A helical minibinder against Pseudoteredinibacter glutaredoxin

The starting design is an 85-residue minibinder with three helices. It rests mainly through its second and third helices on a glutaredoxin from Pseudoteredinibacter, covering one target helix and the nearby loops.

Target sequence: MSRMTKANILTLYQQSLCPYCIKTRKAIKRLDLKITMKDVGFSGKVRQELIKGGGKSQVPCLRIEGKNQATQWLYESADIIRYLESLKSASA

Starting binder sequence: SEIERIVKRLYKKNRKRIKRMIRALPGEDQEDVMDSVDDFADQVEEEVAEEMPDASEEEIDRVVAKIFEKFQREAHDYVKRKLGL

Predicted structure:
């Protein structure tokens, strides 16, 4: 059971001008990660997805989808960045 | 305050770039908008550091955040006024 055979799908709910979102996007670029971006500032649909799934409208929020496990909704830019960094330290 | 003066000065200095980005916000290519915003954030961080050479990273981040609060407010007003959103 290698981590290389298991992939989580990552989606970042964010706003383009939000300073904490900018910090998180910078970390994603630094880590060379591919993460789907959804902007809550210009789409009521996206905002409702975040509220319904995560429980609050706060951004940034990382949606983490894994096989055979409940979807996780991770708030707080510091916690998100720490999680993303852990993905890189696990293995190339 | 000194920080407030720096925020106002740097916002005014960058006004043309800010207005250009605001006009692009309703555009179709959000990746290009995010790239432009991220590049601008890097530029502003450098400018704040130049204005505050003895400041910690945390202090610089707070001033950058204040500049972006003004940017967000102007962007919100533009989008509402111009596009009815």
């Amino acid at each position: 059971m290698s981590r290389m055979t298991k992939a989580n799908i990552l989606t970042l709910y964010q706003q383009s001008l939000c300073p904490y979102c900018i910090k998180t996007r910078k970390a994603i670029k630094r880590l060379d990660l591919k993460i789907t971006m959804k902007d809550v500032g210009f789409s009521g649909k996206v905002r409702q997805e975040l509220i319904k799934g995560g429980g609050k409208s706060q951004v940034p929020c990382l949606r983490i989808e894994g096989k055979n496990q409940a979807t996780q909704w991770l708030y707080e830019s510091a916690d998100i960045i720490r999680y993303l960094e852990s993905l890189k330290s696990a293995s190339a | 305050s000194e920080i407030e003066r720096i925020v106002k000065r740097l916002y005014k200095k960058n006004r043309k770039r800010i207005k250009r980005m605001i006009r692009a916000l309703p555009g179709e290519d959000q990746e290009d908008v995010m790239d432009s915003v991220d590049d601008f954030a890097d530029q502003v961080e450098e400018e704040v550091a130049e204005e505050m050479p003895d400041a910690s990273e945390e202090e610089i981040d707070r001033v950058v955040a204040k500049i972006f609060e003004k940017f967000q407010r102007e962007a919100h007003d533009y989008v509402k006024r111009k596009l009815g959103l």

Target residues are always labelled as such here, and all others belong to the binder. At the centre, Val37, Ala41, Ala65 and Phe68 cover a hydrophobic patch formed by target Leu17, Pro19 and Ile22. Alongside, Asp35, Asp38, Asp42, Glu45 and Asp61 form salt bridges with a basic helical face carrying target Lys23, Arg25, Lys26 and Lys29. At the other edge, Leu25 and Val79 meet target Phe42.

All structures and binding effects here are predictions from scoring modelled interfaces, not measurements. Each trial modifies the parent, the best design so far, and its substitutions carry forward only if the variant is superior.

Trial 1. Gln30→Phe + Asp38→Trp + Glu45→Tyr puts aromatics along helix 2, where Gln30 grazes target Asp39, Asp38 pairs with target Arg25 and Lys29, and Glu45 pairs with target Lys26. The variant is far inferior by the score. It cannot be placed reliably on the target, so its contacts are unknown, but trading salt bridges for bulky rings is a plausible cause.

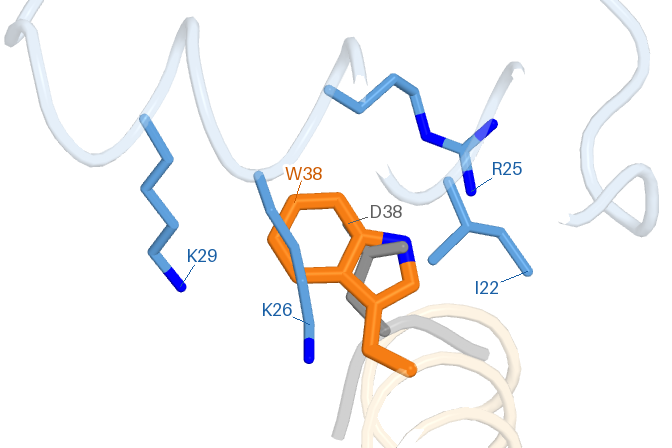
Asp38→Trp is shown with the old side chain in gray, the new one in orange, and target Ile22, Arg25, Lys26 and Lys29 in blue. Here and below, any dashes link polar atoms that lie close in one sampled model; only those that persist from model to model count as bonds in the text.

Trial 2. Met34→Asn + Val44→Ile + Ala75→Glu alters helices 2 and 3. Met34 lies against target Arg25 and Met37, Val44 has no lasting partner on the target, and Ala75 just reaches target Leu17. This design is predicted to bind more tightly and becomes the parent. Asn34 hydrogen-bonds to target Ser16, as Gln30 now does, while Glu75 bonds to target Gln15 and touches target Leu17 and Phe42. The Asp61 salt bridge is lost. A better polar grip on the loop probably outweighs that loss, though no single substitution can be credited.

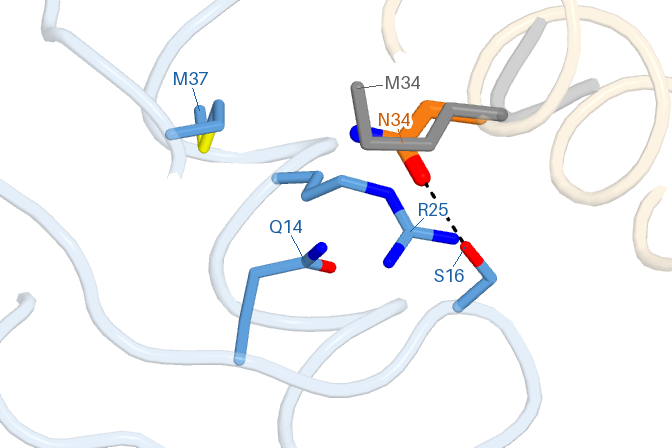
Met34→Asn is shown with target Gln14, Ser16, Arg25 and Met37.

Trial 3. In Gln30→Arg + Asn34→Asp + Glu74→Asp + Leu85→Gln, the first two old residues hydrogen-bond to target Ser16, and Gln30 also to target Asp39. Glu74 makes no regular contact, and Leu85 touches target Phe42. Predicted binding is weaker. Arg30 and Gln85 disengage, and Asp34 stays beside target Arg25 without the serine bond. Losing the hydrogen bonds to target Ser16 may be the main cost.

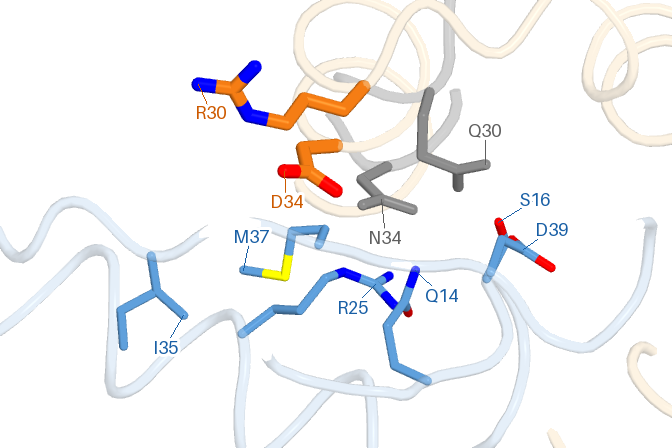
Gln30→Arg and Asn34→Asp appear with target Gln14, Ser16, Arg25, Ile35, Met37 and Asp39.

Trial 4. Gln30→Arg alone replaces the amide bonded to target Ser16 and Asp39. The score is essentially unchanged. Arg30 forms a salt bridge with target Asp39 and reaches target Phe42, while Gln72 loses its bond to target Gln15. Gains and losses seem to cancel.

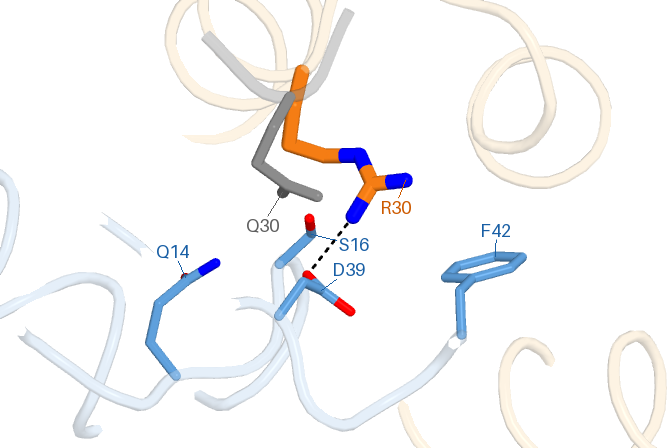
Gln30→Arg is shown with target Gln14, Ser16, Asp39 and Phe42.

Trial 5. Asn34→Met + Asp38→Glu + Gln72→Ile + Glu75→Ala changes a set of polar contacts: Asn34 bonds to target Ser16, Asp38 pairs with target Arg25, and both Gln72 and Glu75 bond to target Gln15. The combination is predicted to destabilize the complex greatly. No dependable binding arrangement emerges, perhaps because the nonpolar replacements cannot supply those hydrogen bonds to the loop.

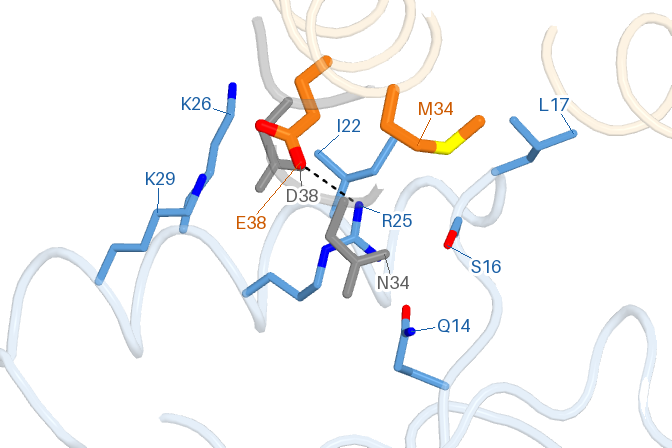
Asp38→Glu and Asn34→Met appear with target Gln14, Ser16, Leu17, Ile22, Arg25, Lys26 and Lys29.

Trial 6. Leu85→Gln changes the binder's last residue, which leans on target Phe42. Predicted binding stays about the same. Gln85 finds no lasting partner, which suggests that this terminal contact contributes little.

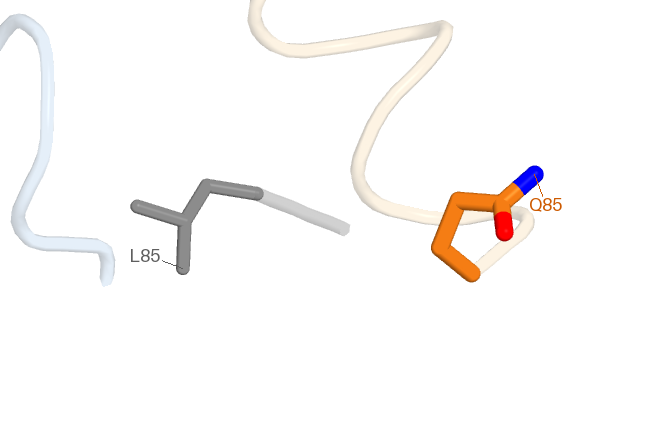
Leu85→Gln is shown with the old binder laid onto the new pose and no target residue near enough to draw.

Trial 7. Pro26→Lys replaces a helix 1 residue that touches target Phe42. The variant is superior by the score and becomes the parent. Lys26 keeps that contact without forming a salt bridge. Elsewhere, Leu25 reaches target Ser16, Phe71 meets target Leu17, and Glu75 bonds to that leucine's backbone, although Gln30 and Val37 lose interactions with target Ser16. The local contact does not explain the gain; removing proline's backbone constraint may let the binder settle differently.

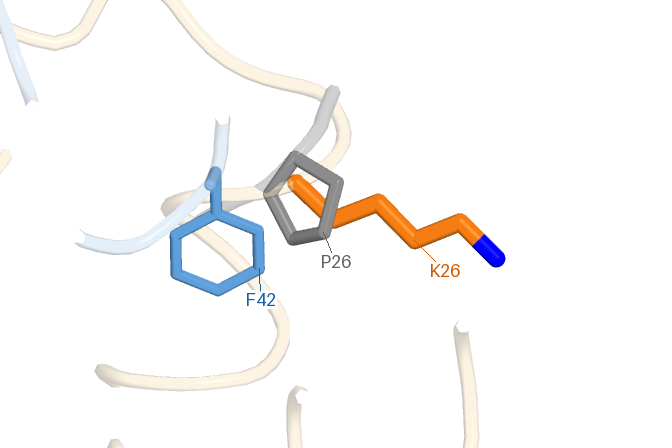
Pro26→Lys is shown beside target Phe42.

Trial 8. Val37→Ile + Ala65→Val + Glu69→Gln + Gln72→His surrounds the central patch. Val37 touches target Leu17 and Ile22, Ala65 and Glu69 touch target Pro19, and Gln72 bonds to target Gln15 while lying against target Leu17 and Cys18. The set is predicted to stabilize the complex and is carried forward. All four positions keep their packing partners, and Ile37 adds target Ser16. Positions 72 and 75 lose their bonds to target Gln15, but Glu75 gains one to the backbone of target Ser16, and Asp61 again pairs with target Lys23. Fuller packing by Ile37 and Val65 is a reasonable explanation, though neither is tested alone.

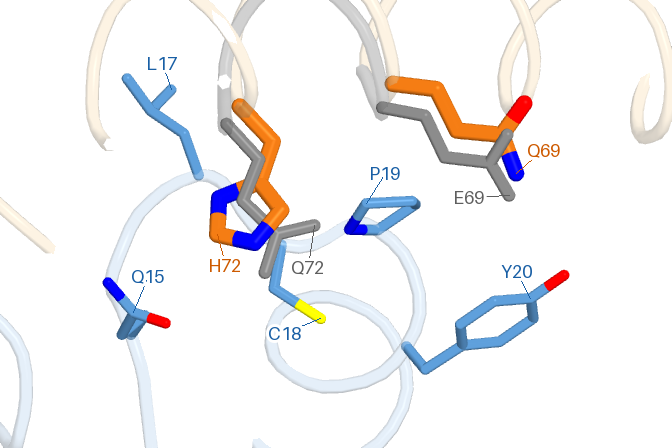
Gln72→His and Glu69→Gln appear with target Gln15, Leu17, Cys18, Pro19 and Tyr20.

Trial 9. The substitutions are Asp38→Glu + Val65→Lys + Glu75→Thr + Leu83→Trp. In the parent, Asp38 pairs with target Arg25, Val65 covers target Pro19, Glu75 holds the backbone of target Ser16 and Leu17, and Leu83 meets target Phe42. The variant is predicted to bind more weakly. Glu38 adds a salt bridge to target Lys29, Lys65 bonds to target Tyr20, and Trp83 stays on target Phe42. However, Thr75 lacks the backbone bonds and the Asp61 bridge disappears, losses that may outweigh the additions.

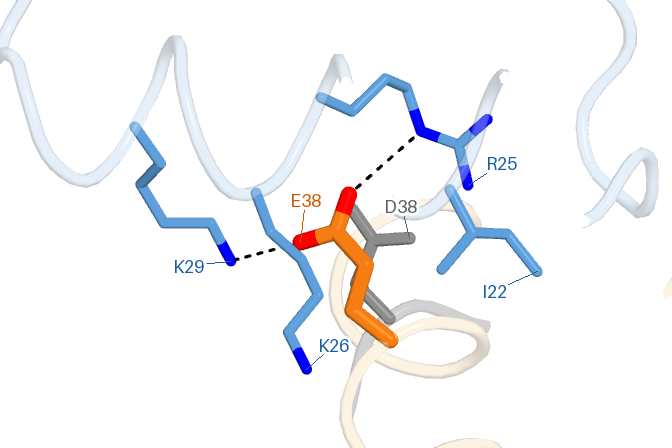
Asp38→Glu is shown with target Ile22, Arg25, Lys26 and Lys29.

Trial 10. Glu75→Asp shortens by one methylene the side chain bonded to the backbone of target Ser16 and Leu17. By the score, the result is inferior. Asp75 no longer engages the target, and the binder's Ile22 and Leu25 lose contacts too. Since the charge is the same, reach is the likely issue: glutamate can bring its carboxylate to the loop's backbone amides, whereas aspartate apparently falls short.

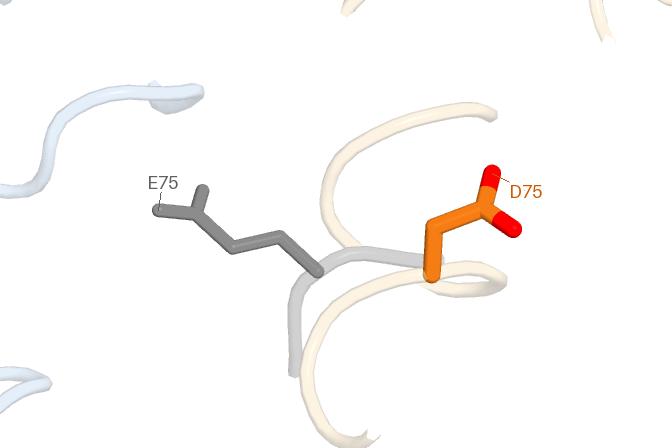
Glu75→Asp is shown with the old binder laid onto the new pose and no target residue within drawing range.

Trial 11. Gln30→Arg is made in a parent whose Gln30 rests against target Asp39 without a hydrogen bond. There is no appreciable change in predicted binding. Arg30 touches the same residue, this time without a salt bridge, so the two side chains appear interchangeable here.

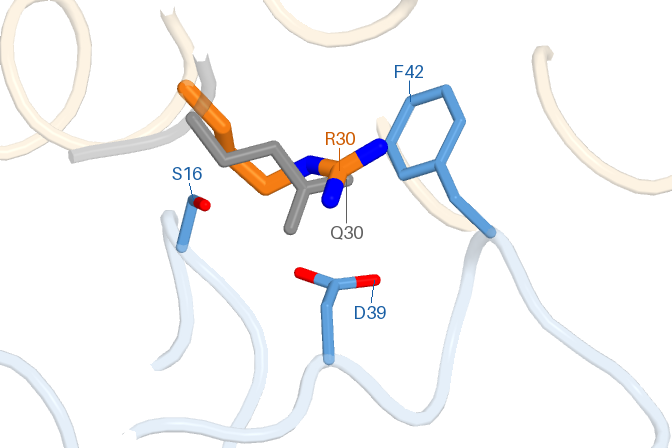
Gln30→Arg appears with target Ser16, Asp39 and Phe42.

Trial 12. Asp42→Trp + Asp61→Gln + His72→Val + Leu83→Phe spans the interface. Asp42 and Asp61 pair with target Lys26 and Lys23 respectively, His72 lies over target Gln15, Leu17 and Cys18, and Leu83 touches target Phe42. Binding is predicted to be much weaker. Trp42 still touches the lysine, but both salt bridges are gone, Val72 retains only target Leu17, and Phe83 disengages. Lost charge pairing and thinner coverage of the loop probably both contribute.

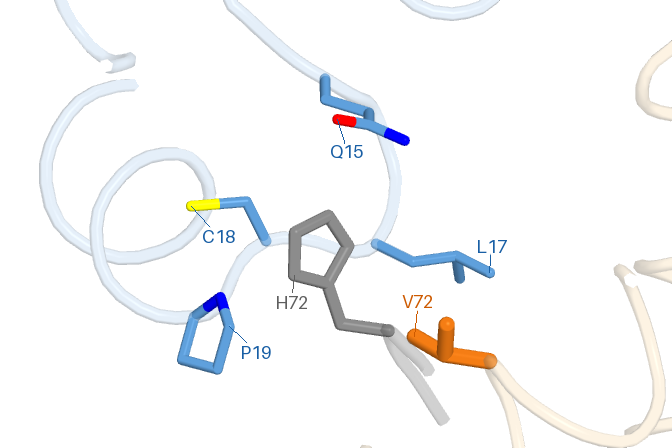
His72→Val is shown with target Gln15, Leu17, Cys18 and Pro19.

Trial 13. Ile37→Thr + Phe71→Leu + Tyr78→Arg changes packing residues: Ile37 sits on target Ser16, Leu17 and Ile22, Phe71 on target Leu17, and Tyr78 on target Phe42. The design is markedly inferior by the score. Thr37 keeps only target Leu17, Leu71 scarcely reaches it, and Arg78 finds no stable partner. Smaller or more polar side chains likely leave the target's hydrophobic surface poorly covered.

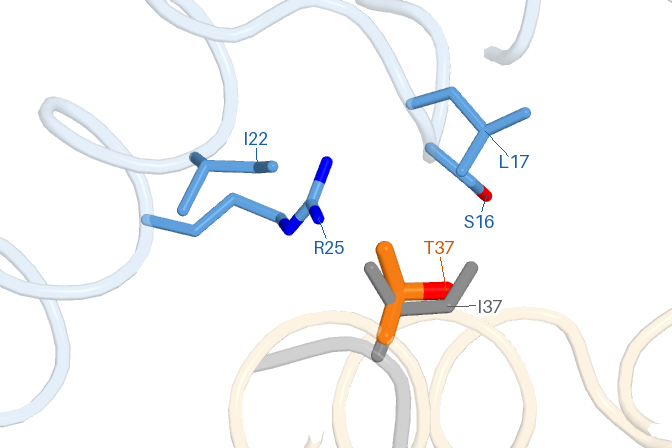
Ile37→Thr is shown with target Ser16, Leu17, Ile22 and Arg25.

Trial 14. Gln30→Arg + His72→Asn + Leu85→Gln replaces the glutamine beside target Asp39, the histidine over target Gln15, Leu17 and Cys18, and the leucine now touching target Gly44. The variant scores about level with the parent. Arg30 keeps its neighbour and Gln85 only brushes the target. Asn72 preserves much of the packing and bonds to target Gln15 and the backbone of target Cys18, which may offset the loss of Glu75's bond to target Ser16.

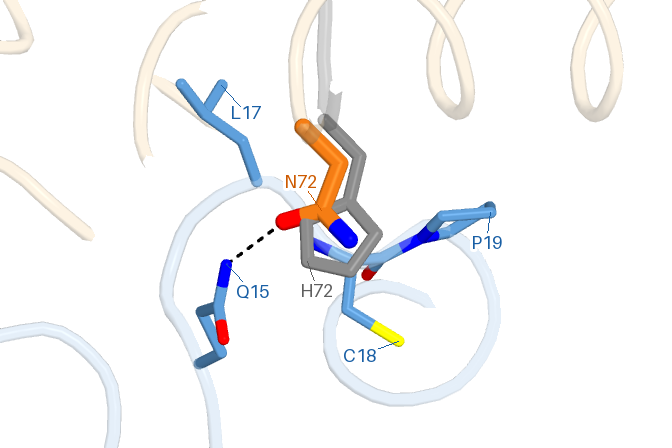
His72→Asn appears with target Gln15, Leu17, Cys18 and Pro19.

Trial 15. Asp38→Tyr + Asp42→Arg + Tyr78→Ile replaces the acids paired with target Arg25 and Lys26, along with a ring touching target Phe42. A large destabilization of the complex is predicted. Tyr38 lies across target Ile22, Arg25 and Lys26, while Arg42 and Ile78 make no persistent contact. Removing two negative charges and adding a positive one probably suits this basic face badly.

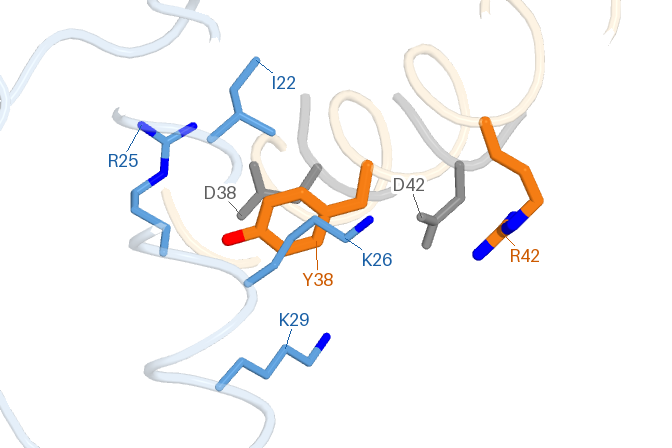
Asp38→Tyr and Asp42→Arg are shown with target Ile22, Arg25, Lys26 and Lys29.

Trial 16. Ile22→Lys + Leu25→Ser + Asp38→Tyr involves helices 1 and 2. The binder's Ile22 touches target Leu17, Leu25 touches target Ser16 and Phe42, and Asp38 pairs with target Arg25. This variant is predicted to bind far more weakly. Lys22 hardly reaches the target, Ser25 loses contact, and Tyr38 again offers packing in place of a salt bridge. Asn34 also loses its bond to target Ser16. The cost is probably shared between hydrophobic and polar losses.

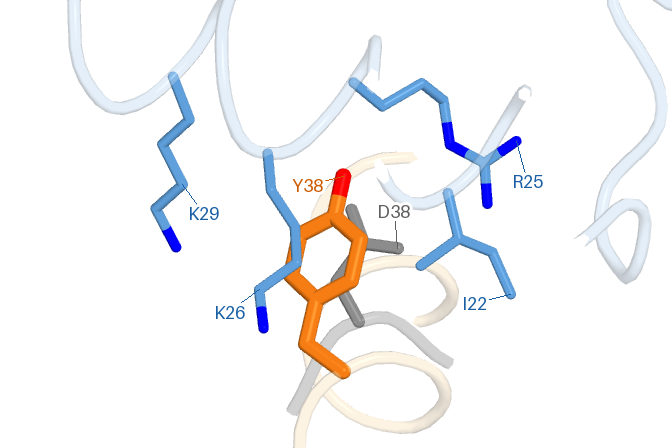
Asp38→Tyr appears with target Ile22, Arg25, Lys26 and Lys29.

Trial 17. In Lys26→Pro + Asn34→Glu + Leu85→Gln, the outgoing lysine touches target Phe42, the asparagine bonds to target Ser16, and the leucine meets target Gly44. The result is inferior by the score. Pro26 keeps its contact and Gln85 does not. Glu34 bonds to target Gln14 and Ser16 but brings negative charge near target Asp39. That repulsion could matter, as could the return of proline, which trial 7 disfavors.

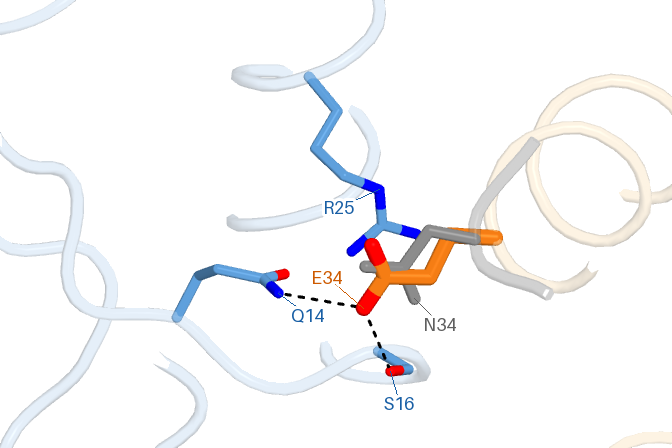
Asn34→Glu is shown with target Gln14, Ser16 and Arg25.

Trial 18. Gln30→Tyr + Asp38→Tyr + Glu75→Thr replaces the neighbour of target Asp39, the salt-bridge partner of target Arg25, and the acid bonded to the backbone of target Ser16 and Leu17. Predicted binding weakens sharply. The binder's placement is too uncertain to read contacts from, but removing polar anchors on both the target's helix and its loop could account for the result.

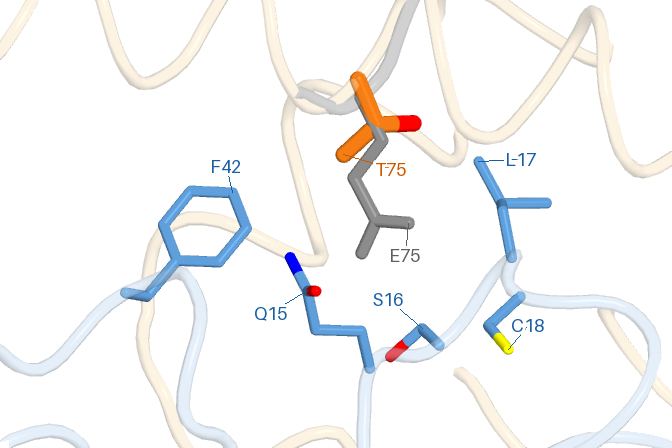
Glu75→Thr is shown with the variant laid onto the earlier design's pose, beside target Gln15, Ser16, Leu17, Cys18 and Phe42.

Trial 19. Asn34→Gln + Asp38→Asn + Leu85→Ala changes residues that respectively bond to target Ser16, pair with target Arg25 and touch target Gly44. The set is predicted to destabilize the complex. Gln34 preserves the serine bond, Ala85 loses contact, and Asn38 makes a hydrogen bond to target Arg25 in place of the salt bridge. Because position 85 tolerates losing its contact elsewhere, the missing charge at 38 is the likeliest cause, although it is not isolated.

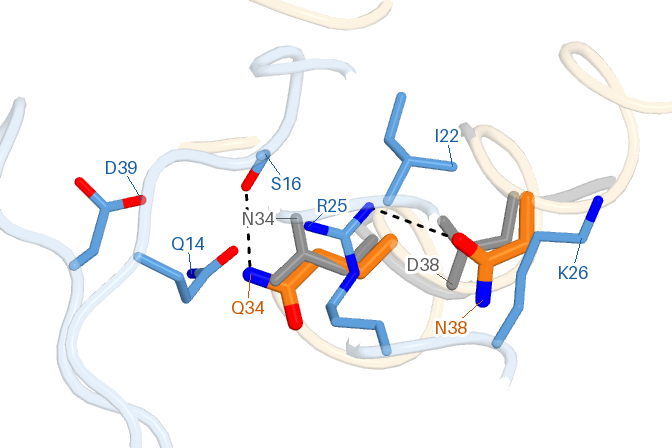
Asp38→Asn and Asn34→Gln appear with target Gln14, Ser16, Ile22, Arg25, Lys26 and Asp39.

The best design overall comes from trial 8 and carries Pro26→Lys + Met34→Asn + Val37→Ile + Val44→Ile + Ala65→Val + Glu69→Gln + Gln72→His + Ala75→Glu. It is far superior to the start by the score, and its interface is modelled with confidence.

Final binder sequence: SEIERIVKRLYKKNRKRIKRMIRALKGEDQEDVNDSIDDFADQIEEEVAEEMPDASEEEIDRVVVKIFQKFHREEHDYVKRKLGL

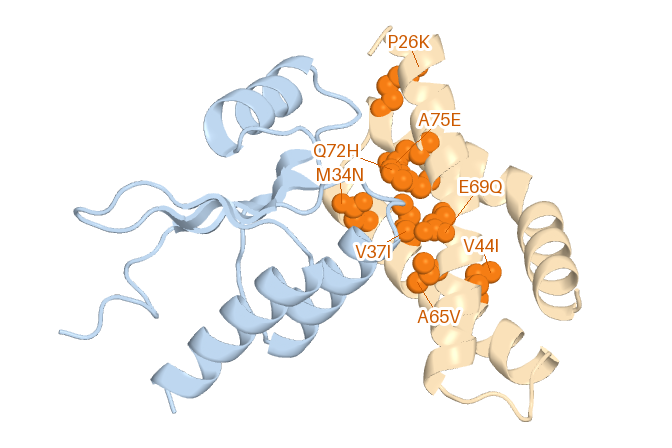
The whole final complex is shown with the target in pale blue, the binder in pale orange and the side chains that differ from the start as orange spheres.

For this target, the predictions favor a well-filled hydrophobic centre. The binder's Ile18, Ile22, Ile37, Phe68 and Phe71 gather around target Leu17, while Val65, Phe68 and Gln69 cover target Pro19. Leu25, Lys26, Tyr78, Val79 and Leu83 surround target Phe42, with lysine preferred to proline at 26. Combinations that shrink the hydrophobic residues at 22, 25, 37 and 71 or make them polar fare badly.

Along the target loop from Gln15 to Cys18, the predictions favor polar groups with suitable reach. The clearest case is glutamate at 75, which bonds to the backbone where aspartate does not. Position 34 appears to suit a neutral amide such as asparagine, and 72 accommodates histidine or asparagine. Acids at 34 and aliphatic residues at 72 occur only in inferior combinations.

Against the basic helix, the predictions favor keeping Asp38, Asp42 and Asp61 and avoiding aromatic, neutral or positive replacements. Every variant that changes one of them is inferior, even with glutamate at 38, though always alongside other substitutions. The rim is more forgiving, with arginine at 30 and glutamine at 85 leaving predicted binding about the same.